# Fitting a minibinder to a DUF5675 family protein

How do you grip a surface that mixes charge with grease? This site on a DUF5675 family protein from Limnobacter sets lysines, arginines and acidic loop residues beside hydrophobic side chains and exposed backbone. A partner has to cover the nonpolar parts without stranding polar groups away from water.

All structures and binding outcomes here are computed, not measured. Each candidate is compared with the working design, the best so far, which begins as a 70-residue helical minibinder. Residues belong to the binder unless assigned to the target.

Target: MTEGYIIYVNRRWQTSESTISDFYIEGTDLKGYVLEEKGPSSAQARMQLRIPVGEYNLVWHRGGRFGKQVPKLFNAQVSPGRLILIHPGNDAKDTEGCLIVGQSRKVNRVEGSKLKFDQLMKLLEPTDLSKSKLIISEDFQ

Starting binder: MSEEEKLKEYYKKLGKLYKKFIKRLKKRDPKEAKEVEELSRNPGWYPLAIWLYGDPEDEKELEKLKKEFD

Here is the predicted structure of the unmutated complex.
């Protein structure tokens, strides 16, 4: 039985528009960056703010009947219904707390998002995602 | 056309595409469509919503739009 992974997301940079973290996955070579909404952190929906630090459970969220799926984060503070997803994207101005992965970072954006997202899905898809965790911490410069 | 005018035109066309997409989603899965509408209040979310929840035609139209304003 394939065990899960621990994804470490460490917030490092923030502006009035966004938050950028580095991330790595324990026991693998997979690392990169995550783009999120600006702070301060909030568990409330529709605040256009990043989610709280802490440990998150993961579950597959499947979009429609055409086969696409993405990981969804939840814990005691952040309901699964908040639909906090890990997904590819262009910049952070357009999401409500989701985590946009990327290969490199720039001010208020990540790049190489589709490539990094595909790498992450290739690692996670053969696993039981419920056995994986995502841990958000902060170490701002 | 200025960069500001290009951006306004992009969001205008994206809005029309989103309306077409959400109408089609409402027909096939009204409950999912309601959830998507709750999450898609910011037009920037529209490309992800269309990519994740759209049918192949919606996705094709999105790719065409992105290419037009590349």
């Amino acid at each position: 039985m394939t065990e899960g992974y621990i994804i470490y997301v460490n917030r490092r940079w923030q502006t009035s528009e966004s938050t950028i973290s580095d991330f790595y996955i324990e026991g693998t070579d997979l690392k990169g960056y995550v783009l999120e909404e600006k702070g301060p952190s909030s568990a409330q929906a529709r605040m256009q703010l990043r989610i709280p630090v802490g440990e998150y459970n993961l579950v597959w969220h499947r979009g429609g009947r055409f086969g696409k799926q993405v990981p969804k984060l939840f814990n005691a503070q952040v309901s699964p219904g908040r639909l906090i997803l890990i997904h590819p994207g262009n910049d952070a101005k357009d999401t409500e707390g989701c985590l946009i992965v990327g290969q490199s970072r720039k001010v208020n954006r990540v790049e190489g998002s589709k490539l990094k997202f595909d790498q992450l899905m290739k690692l996670l898809e053969p696993t039981d995602l419920s056995k994986s965790k995502l841990i958000i911490s902060e170490d701002f410069q | 056309m200025s960069e500001e005018e290009k951006l306004k035109e992009y969001y205008k066309k994206l809005g029309k595409l989103y309306k077409k997409f959400i109408k089609r989603l409402k027909k096939r899965d009204p409950k999912e469509a309601k959830e998507v509408e709750e999450l898609s209040r910011n037009p920037g979310w529209y490309p992800l919503a269309i990519w994740l929840y759209g049918d192949p035609e919606d996705e094709k139209e999105l790719e065409k739009l992105k290419k037009e304003f590349d």

## Leu48Met

Q: Before ordering Leu48Met, should I expect it to hurt binding?

A: No, the prediction is essentially neutral. In helix 3, methionine keeps leucine's contact with target His87 and adds target Leu85, to no evident benefit. The starting design stays.

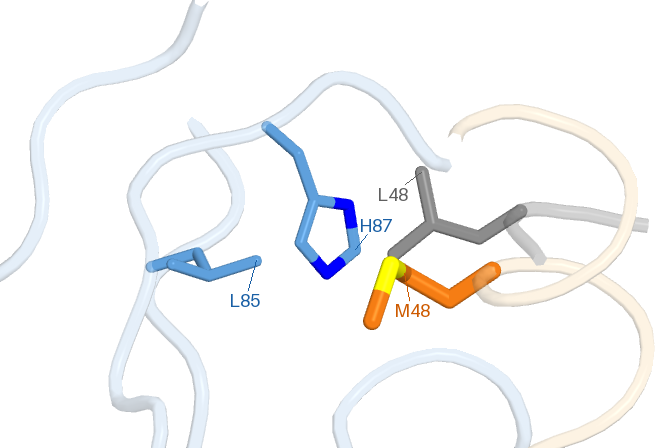
Leu48Met beside target Leu85 and His87, with the old side chain gray, the new one orange and target residues blue. In every panel, a dashed line is a polar contact in that particular model; only those that persist from model to model count as bonds in the text.

## Trp51Ala

Q: Would Trp51Ala be predicted to bind better or worse than the working design?

A: Worse. This helix 3 tryptophan lies against target Lys68, Val70 and Phe117, and its backbone hydrogen-bonds to that lysine. Alanine yields no reliable bound model, probably because a methyl group cannot cover the patch. Tryptophan stays.

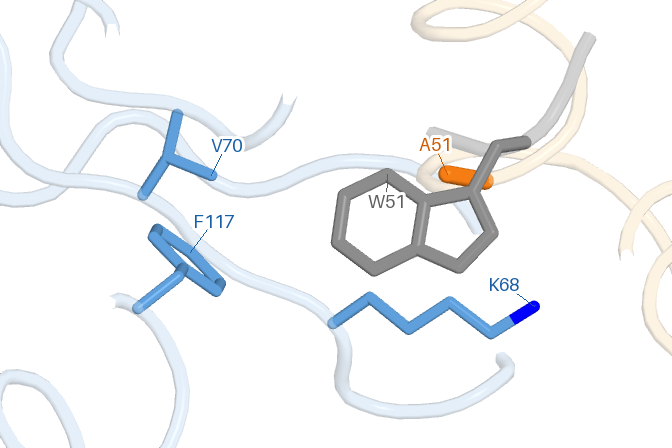
Trp51Ala with target Lys68, Val70 and Phe117.

## Leu7Met + Asn42Arg + Trp51Phe

Q: Is Leu7Met + Asn42Arg + Trp51Phe a stronger predicted binder?

A: No, equivalent, so it is set aside. Phe51 retains target Lys68 and Phe117 but loses Val70. Loop residue Arg42 gains a salt bridge to target Glu96, while position 7 remains unengaged. A smaller ring at 51 seems acceptable in this company.

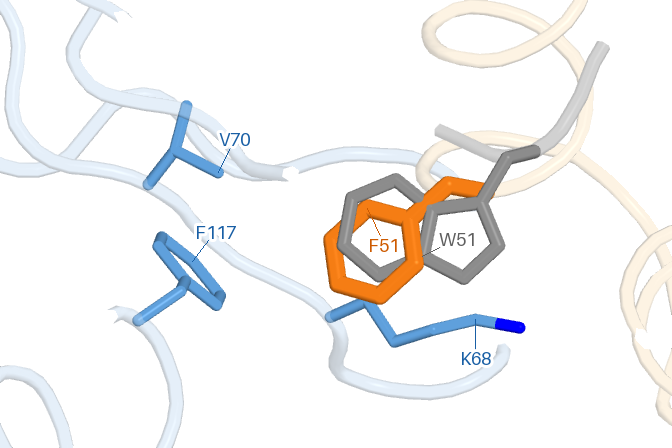
Trp51Phe with target Lys68, Val70 and Phe117.

## Arg41Gln

Q: I'm weighing an order for Arg41Gln. Does modelled binding rise or fall?

A: Neither. Glutamine replaces a like-charge encounter with target Arg46 by a hydrogen bond. That sounds attractive, but water may already soften the repulsion at this loop. Arg41 stays.

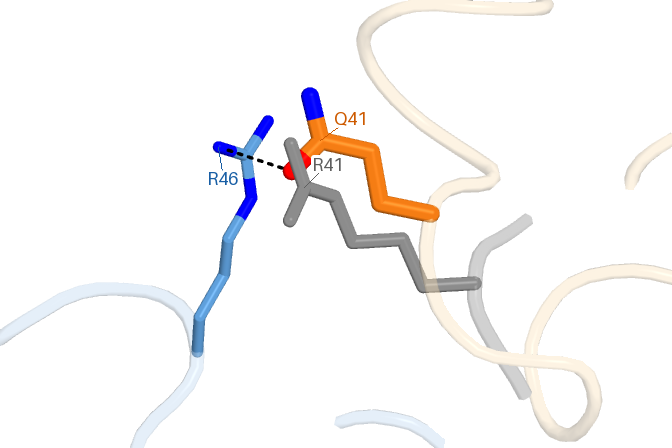
Arg41Gln beside target Arg46.

## Tyr11Met + Leu48Asn + Leu52His

Q: Does Tyr11Met + Leu48Asn + Leu52His compromise predicted recognition?

A: Yes, severely, and no convincing pose emerges. Tyr11 had no stable contact, but Leu48 met target His87, and Leu52 met target Gly63, Lys68 and Val70. Making both leucines polar plausibly spoils helix 3's packing, though no mutation is isolated. All are dropped.

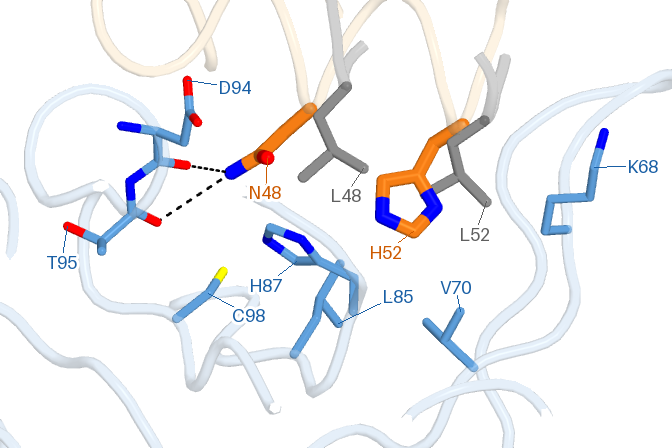
Leu48Asn and Leu52His amid target Lys68, Val70, Leu85 and His87.

## Glu35Val + Arg41Phe + Pro56Ser

Q: Would Glu35Val + Arg41Phe + Pro56Ser be expected to harm binding?

A: No, it comes out about even. Phe41 rests against target Arg46, removing the like-charge pairing, while Ser56 gives up proline's contact with target Phe66. Position 35 stays out of contact. Gains and losses may cancel, and nothing carries forward.

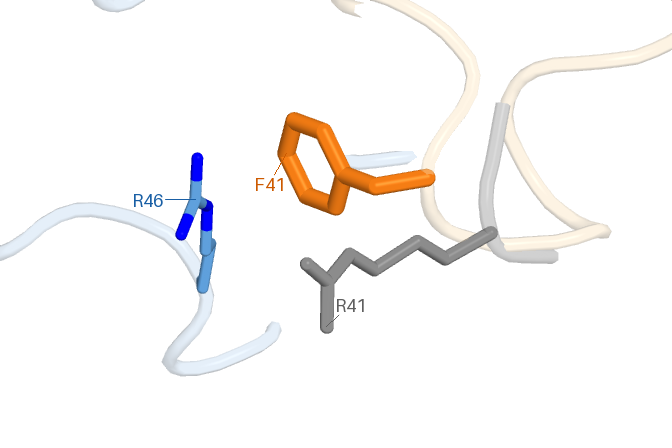
Arg41Phe beside target Arg46.

## Gly44Asp

Q: Does the model put Gly44Asp above or below the working design?

A: About level. Glycine in helix 3 only grazes target Asp94. Aspartate leans on target Lys93, but the opposite charges form no salt bridge. Glycine stays.

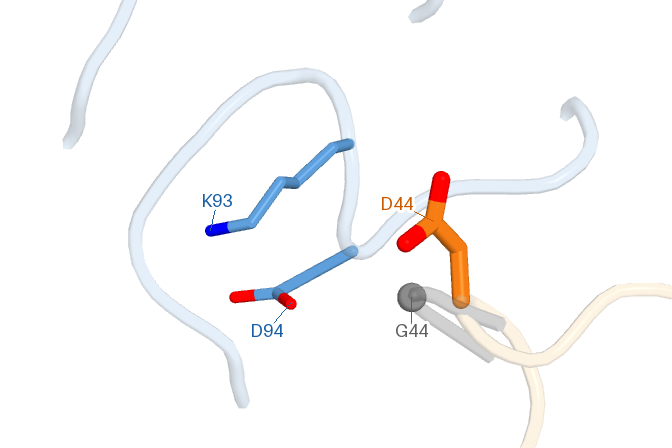
Gly44Asp near target Lys93 and Asp94.

## Glu32Trp + Gly54Leu + Asp55Tyr

Q: Is Glu32Trp + Gly54Leu + Asp55Tyr predicted to bind more strongly?

A: No, far more weakly, with no dependable pose. Glu32 in helix 2 had hydrogen-bonded to target Gly64's backbone, while Gly54 and Asp55 bordered target Phe66. The added bulk may crowd this target loop, or losing glycine may strain the binder's turn. The set is discarded.

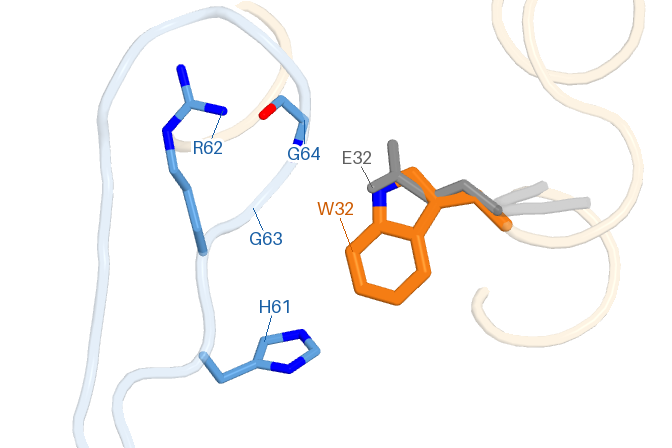
Glu32Trp near target His61, Arg62, Gly63 and Gly64, with the variant overlaid on the earlier design's pose.

## Arg41Asn + Asn42Arg + Pro56Glu

Q: If I order Arg41Asn + Asn42Arg + Pro56Glu, should I expect better or worse binding?

A: Much the same. Asn41 only brushes target Arg46, Arg42 hydrogen-bonds to target Gln48, and Glu56 loses proline's hold on target Phe66. These contacts look negotiable, and the starting design remains.

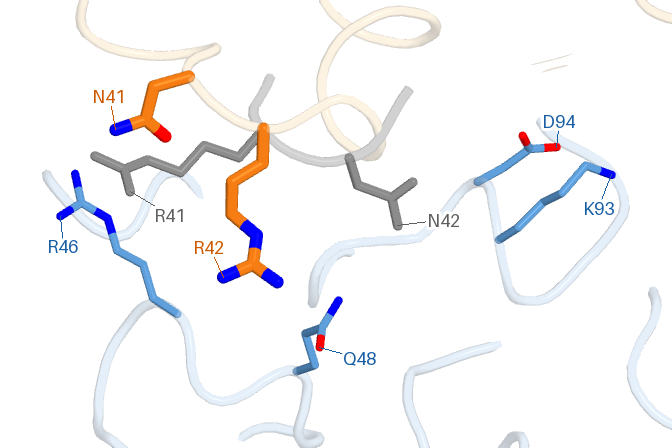
Arg41Asn and Asn42Arg near target Arg46, Gln48, Lys93 and Asp94.

## Trp45Arg + Trp51Phe + Phe69Gln

Q: Does Trp45Arg + Trp51Phe + Phe69Gln impair modelled recognition?

A: No, recognition improves, and this becomes the working design. Where Trp45 in helix 3 merely skimmed the target, arginine forms a salt bridge with target Glu96 and hydrogen-bonds to the backbone of target Arg82, Leu83 and Thr95. Its positive, donor-rich tip suits such oxygen atoms.

Phe51 keeps tryptophan's partners and adds target Pro88 and Lys114. In helix 4, Gln69 hydrogen-bonds to target Asn90, where phenylalanine made no lasting contact. The credit cannot be divided among these mutations.

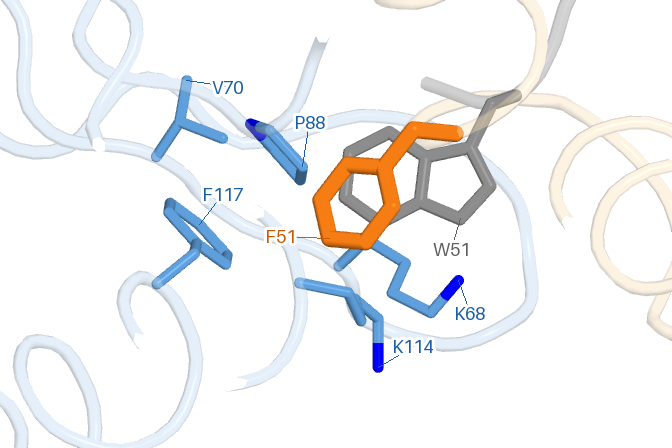
Trp51Phe with target Lys68, Val70, Pro88, Lys114 and Phe117.

## Glu3Gln

Q: Before Glu3Gln goes on the order sheet, is it predicted to hurt binding?

A: No, it is essentially neutral. Neither side chain at this helix 1 position holds on to the target, which may explain the indifference. Glu3 stays.

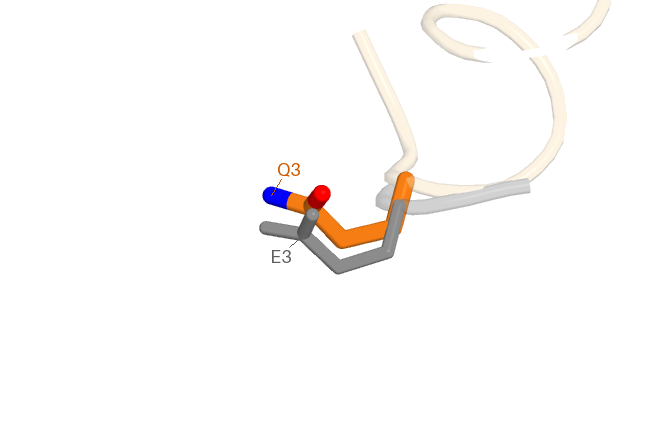
Glu3Gln, with no target residue close enough to draw.

## Glu63Lys

Q: Should Glu63Lys bind better or worse in the model?

A: Worse. Glu63 in helix 4 sits against target Lys114. Lysine loses that contact, and Glu59's salt bridge to the same target residue disappears too. Replacing an acid with a base beside a lysine likely introduces repulsion. Glu63 stays.

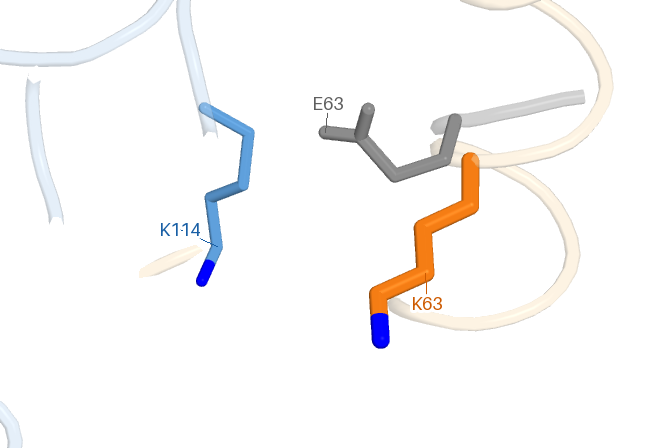
Glu63Lys beside target Lys114.

## Asn42Arg

Q: Is Asn42Arg alone a stronger predicted binder?

A: No, equivalent. Arginine keeps asparagine's contact with target Asp94 but loses its hydrogen bond to target Glu96. Nearby acids evidently don't guarantee a reward for positive charge. Asn42 stays.

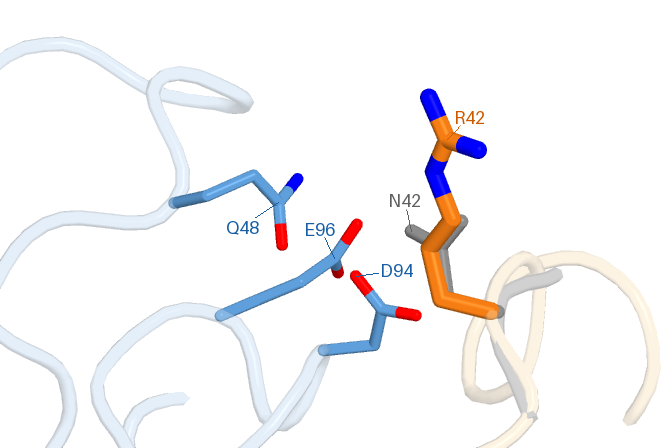
Asn42Arg near target Gln48, Asp94 and Glu96.

## Leu48Ser

Q: I'm considering Leu48Ser. Does computed binding improve or drop?

A: Neither, so leucine stays. Serine retains target His87 but loses Leu85. Meanwhile Leu52 and Tyr53 gain hydrogen bonds to target Gly64 and His61, respectively, perhaps compensating for the lost packing.

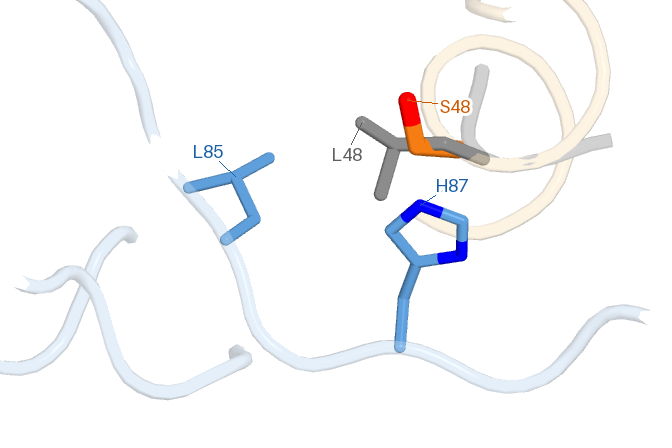
Leu48Ser beside target Leu85 and His87.

## Glu32Ala + Phe51Leu + Glu63Ala

Q: Does Glu32Ala + Phe51Leu + Glu63Ala weaken predicted recognition?

A: Yes, and the set is dropped. Leu51 keeps only target Pro88 from the ring's broad footprint, Ala63 loses target Lys114, and Ala32 gives up a faint touch on target Gly64. Earlier single mutations make both 51 and 63 plausible culprits.

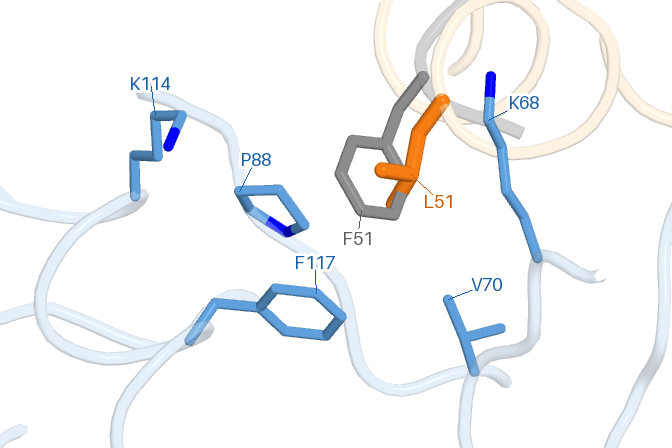
Phe51Leu with target Lys68, Val70, Pro88, Lys114 and Phe117.

## Leu48Ile

Q: Should I expect binding to suffer with Leu48Ile?

A: No, it is predicted to improve, and the mutation joins the working design. Isoleucine keeps target Leu85 and His87 and also reaches Val70. Since methionine and serine were neutral in their backgrounds, the gain probably reflects isoleucine's branching near the backbone more than greasiness alone.

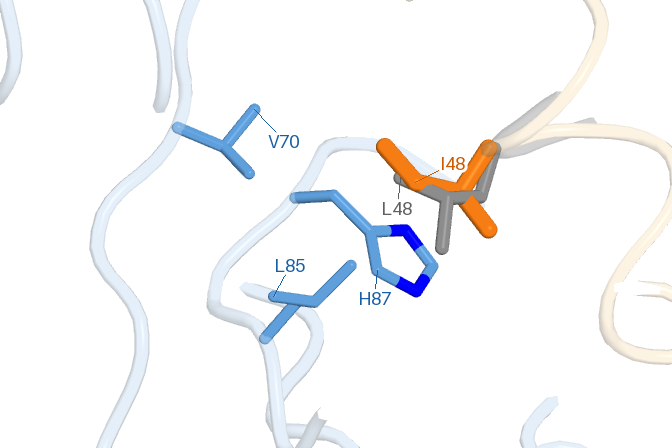
Leu48Ile with target Val70, Leu85 and His87.

## Tyr11Trp + Gly44Lys + Pro56Phe

Q: Would Tyr11Trp + Gly44Lys + Pro56Phe bind better or worse, by prediction?

A: Far worse, so none is kept. Lys44 gains a salt bridge to target Glu37, but Trp11 trades tyrosine's hydrogen bond to target Asp91 for contact with target Lys93, and Phe56 loses target Phe66. Ile48 also separates from target Val70 and Leu85, suggesting that the larger residues together unseat the binder.

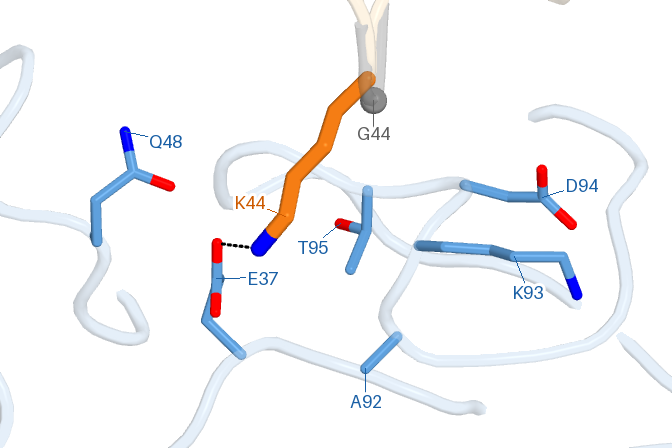
Gly44Lys near target Glu37, Gln48 and the loop from Ala92 to Thr95.

## Lys66Leu

Q: Is Lys66Leu a stronger binder in the model?

A: Yes, stronger, and it is kept. In helix 4, lysine lay against target Asn90 with a backbone hydrogen bond, whereas leucine settles on target Pro88 and Gly89. A nonpolar side chain plausibly suits that proline and glycine better, even though hydrogen bonds are lost here and elsewhere.

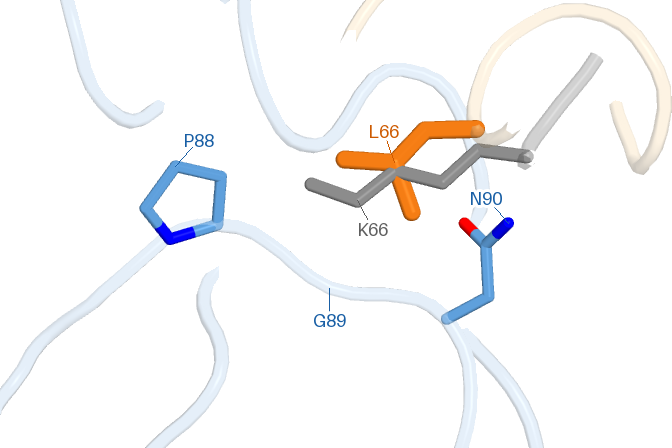
Lys66Leu beside target Pro88, Gly89 and Asn90.

## What this target wants

The best design carries Trp45Arg + Leu48Ile + Trp51Phe + Lys66Leu + Phe69Gln. It has a confidently modelled interface and is predicted to bind far better than the start.

Final binder: MSEEEKLKEYYKKLGKLYKKFIKRLKKRDPKEAKEVEELSRNPGRYPIAIFLYGDPEDEKELEKLLKEQD

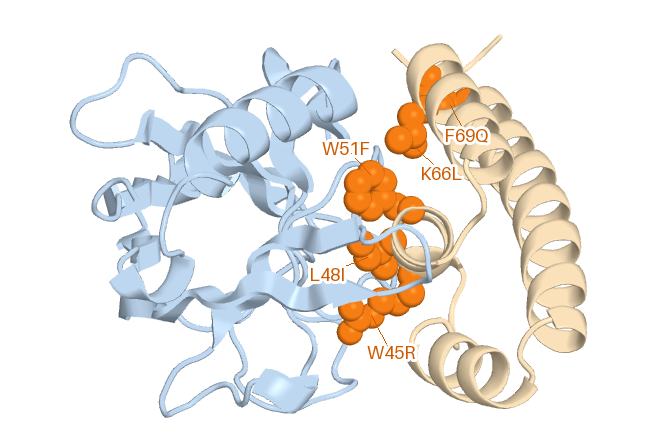
The final complex, with the target pale blue, the binder pale orange and side chains differing from the start as orange spheres.

The predictions favor a nonpolar center on helix 3: an aromatic ring at 51 against target Lys68, Val70 and Phe117, isoleucine at 48 against target Val70, Leu85 and His87, and Leu52 alongside. Arg45 supplies donors for target Glu96 and nearby backbone, though its benefit, like Gln69's, is never isolated.

On helix 4, they favor leucine at 66 over target Pro88 and Gly89, with glutamates at 59 and 63 facing target Lys68 and Lys114. Positions 41 and 42 appear permissive.

The predictions argue against shrinking 51 to alanine or making 63 positive. With less certainty, since the mutations come in groups, they also discourage making 48 and 52 polar together, and adding bulk across 32, 54 and 55 or across 11, 44 and 56.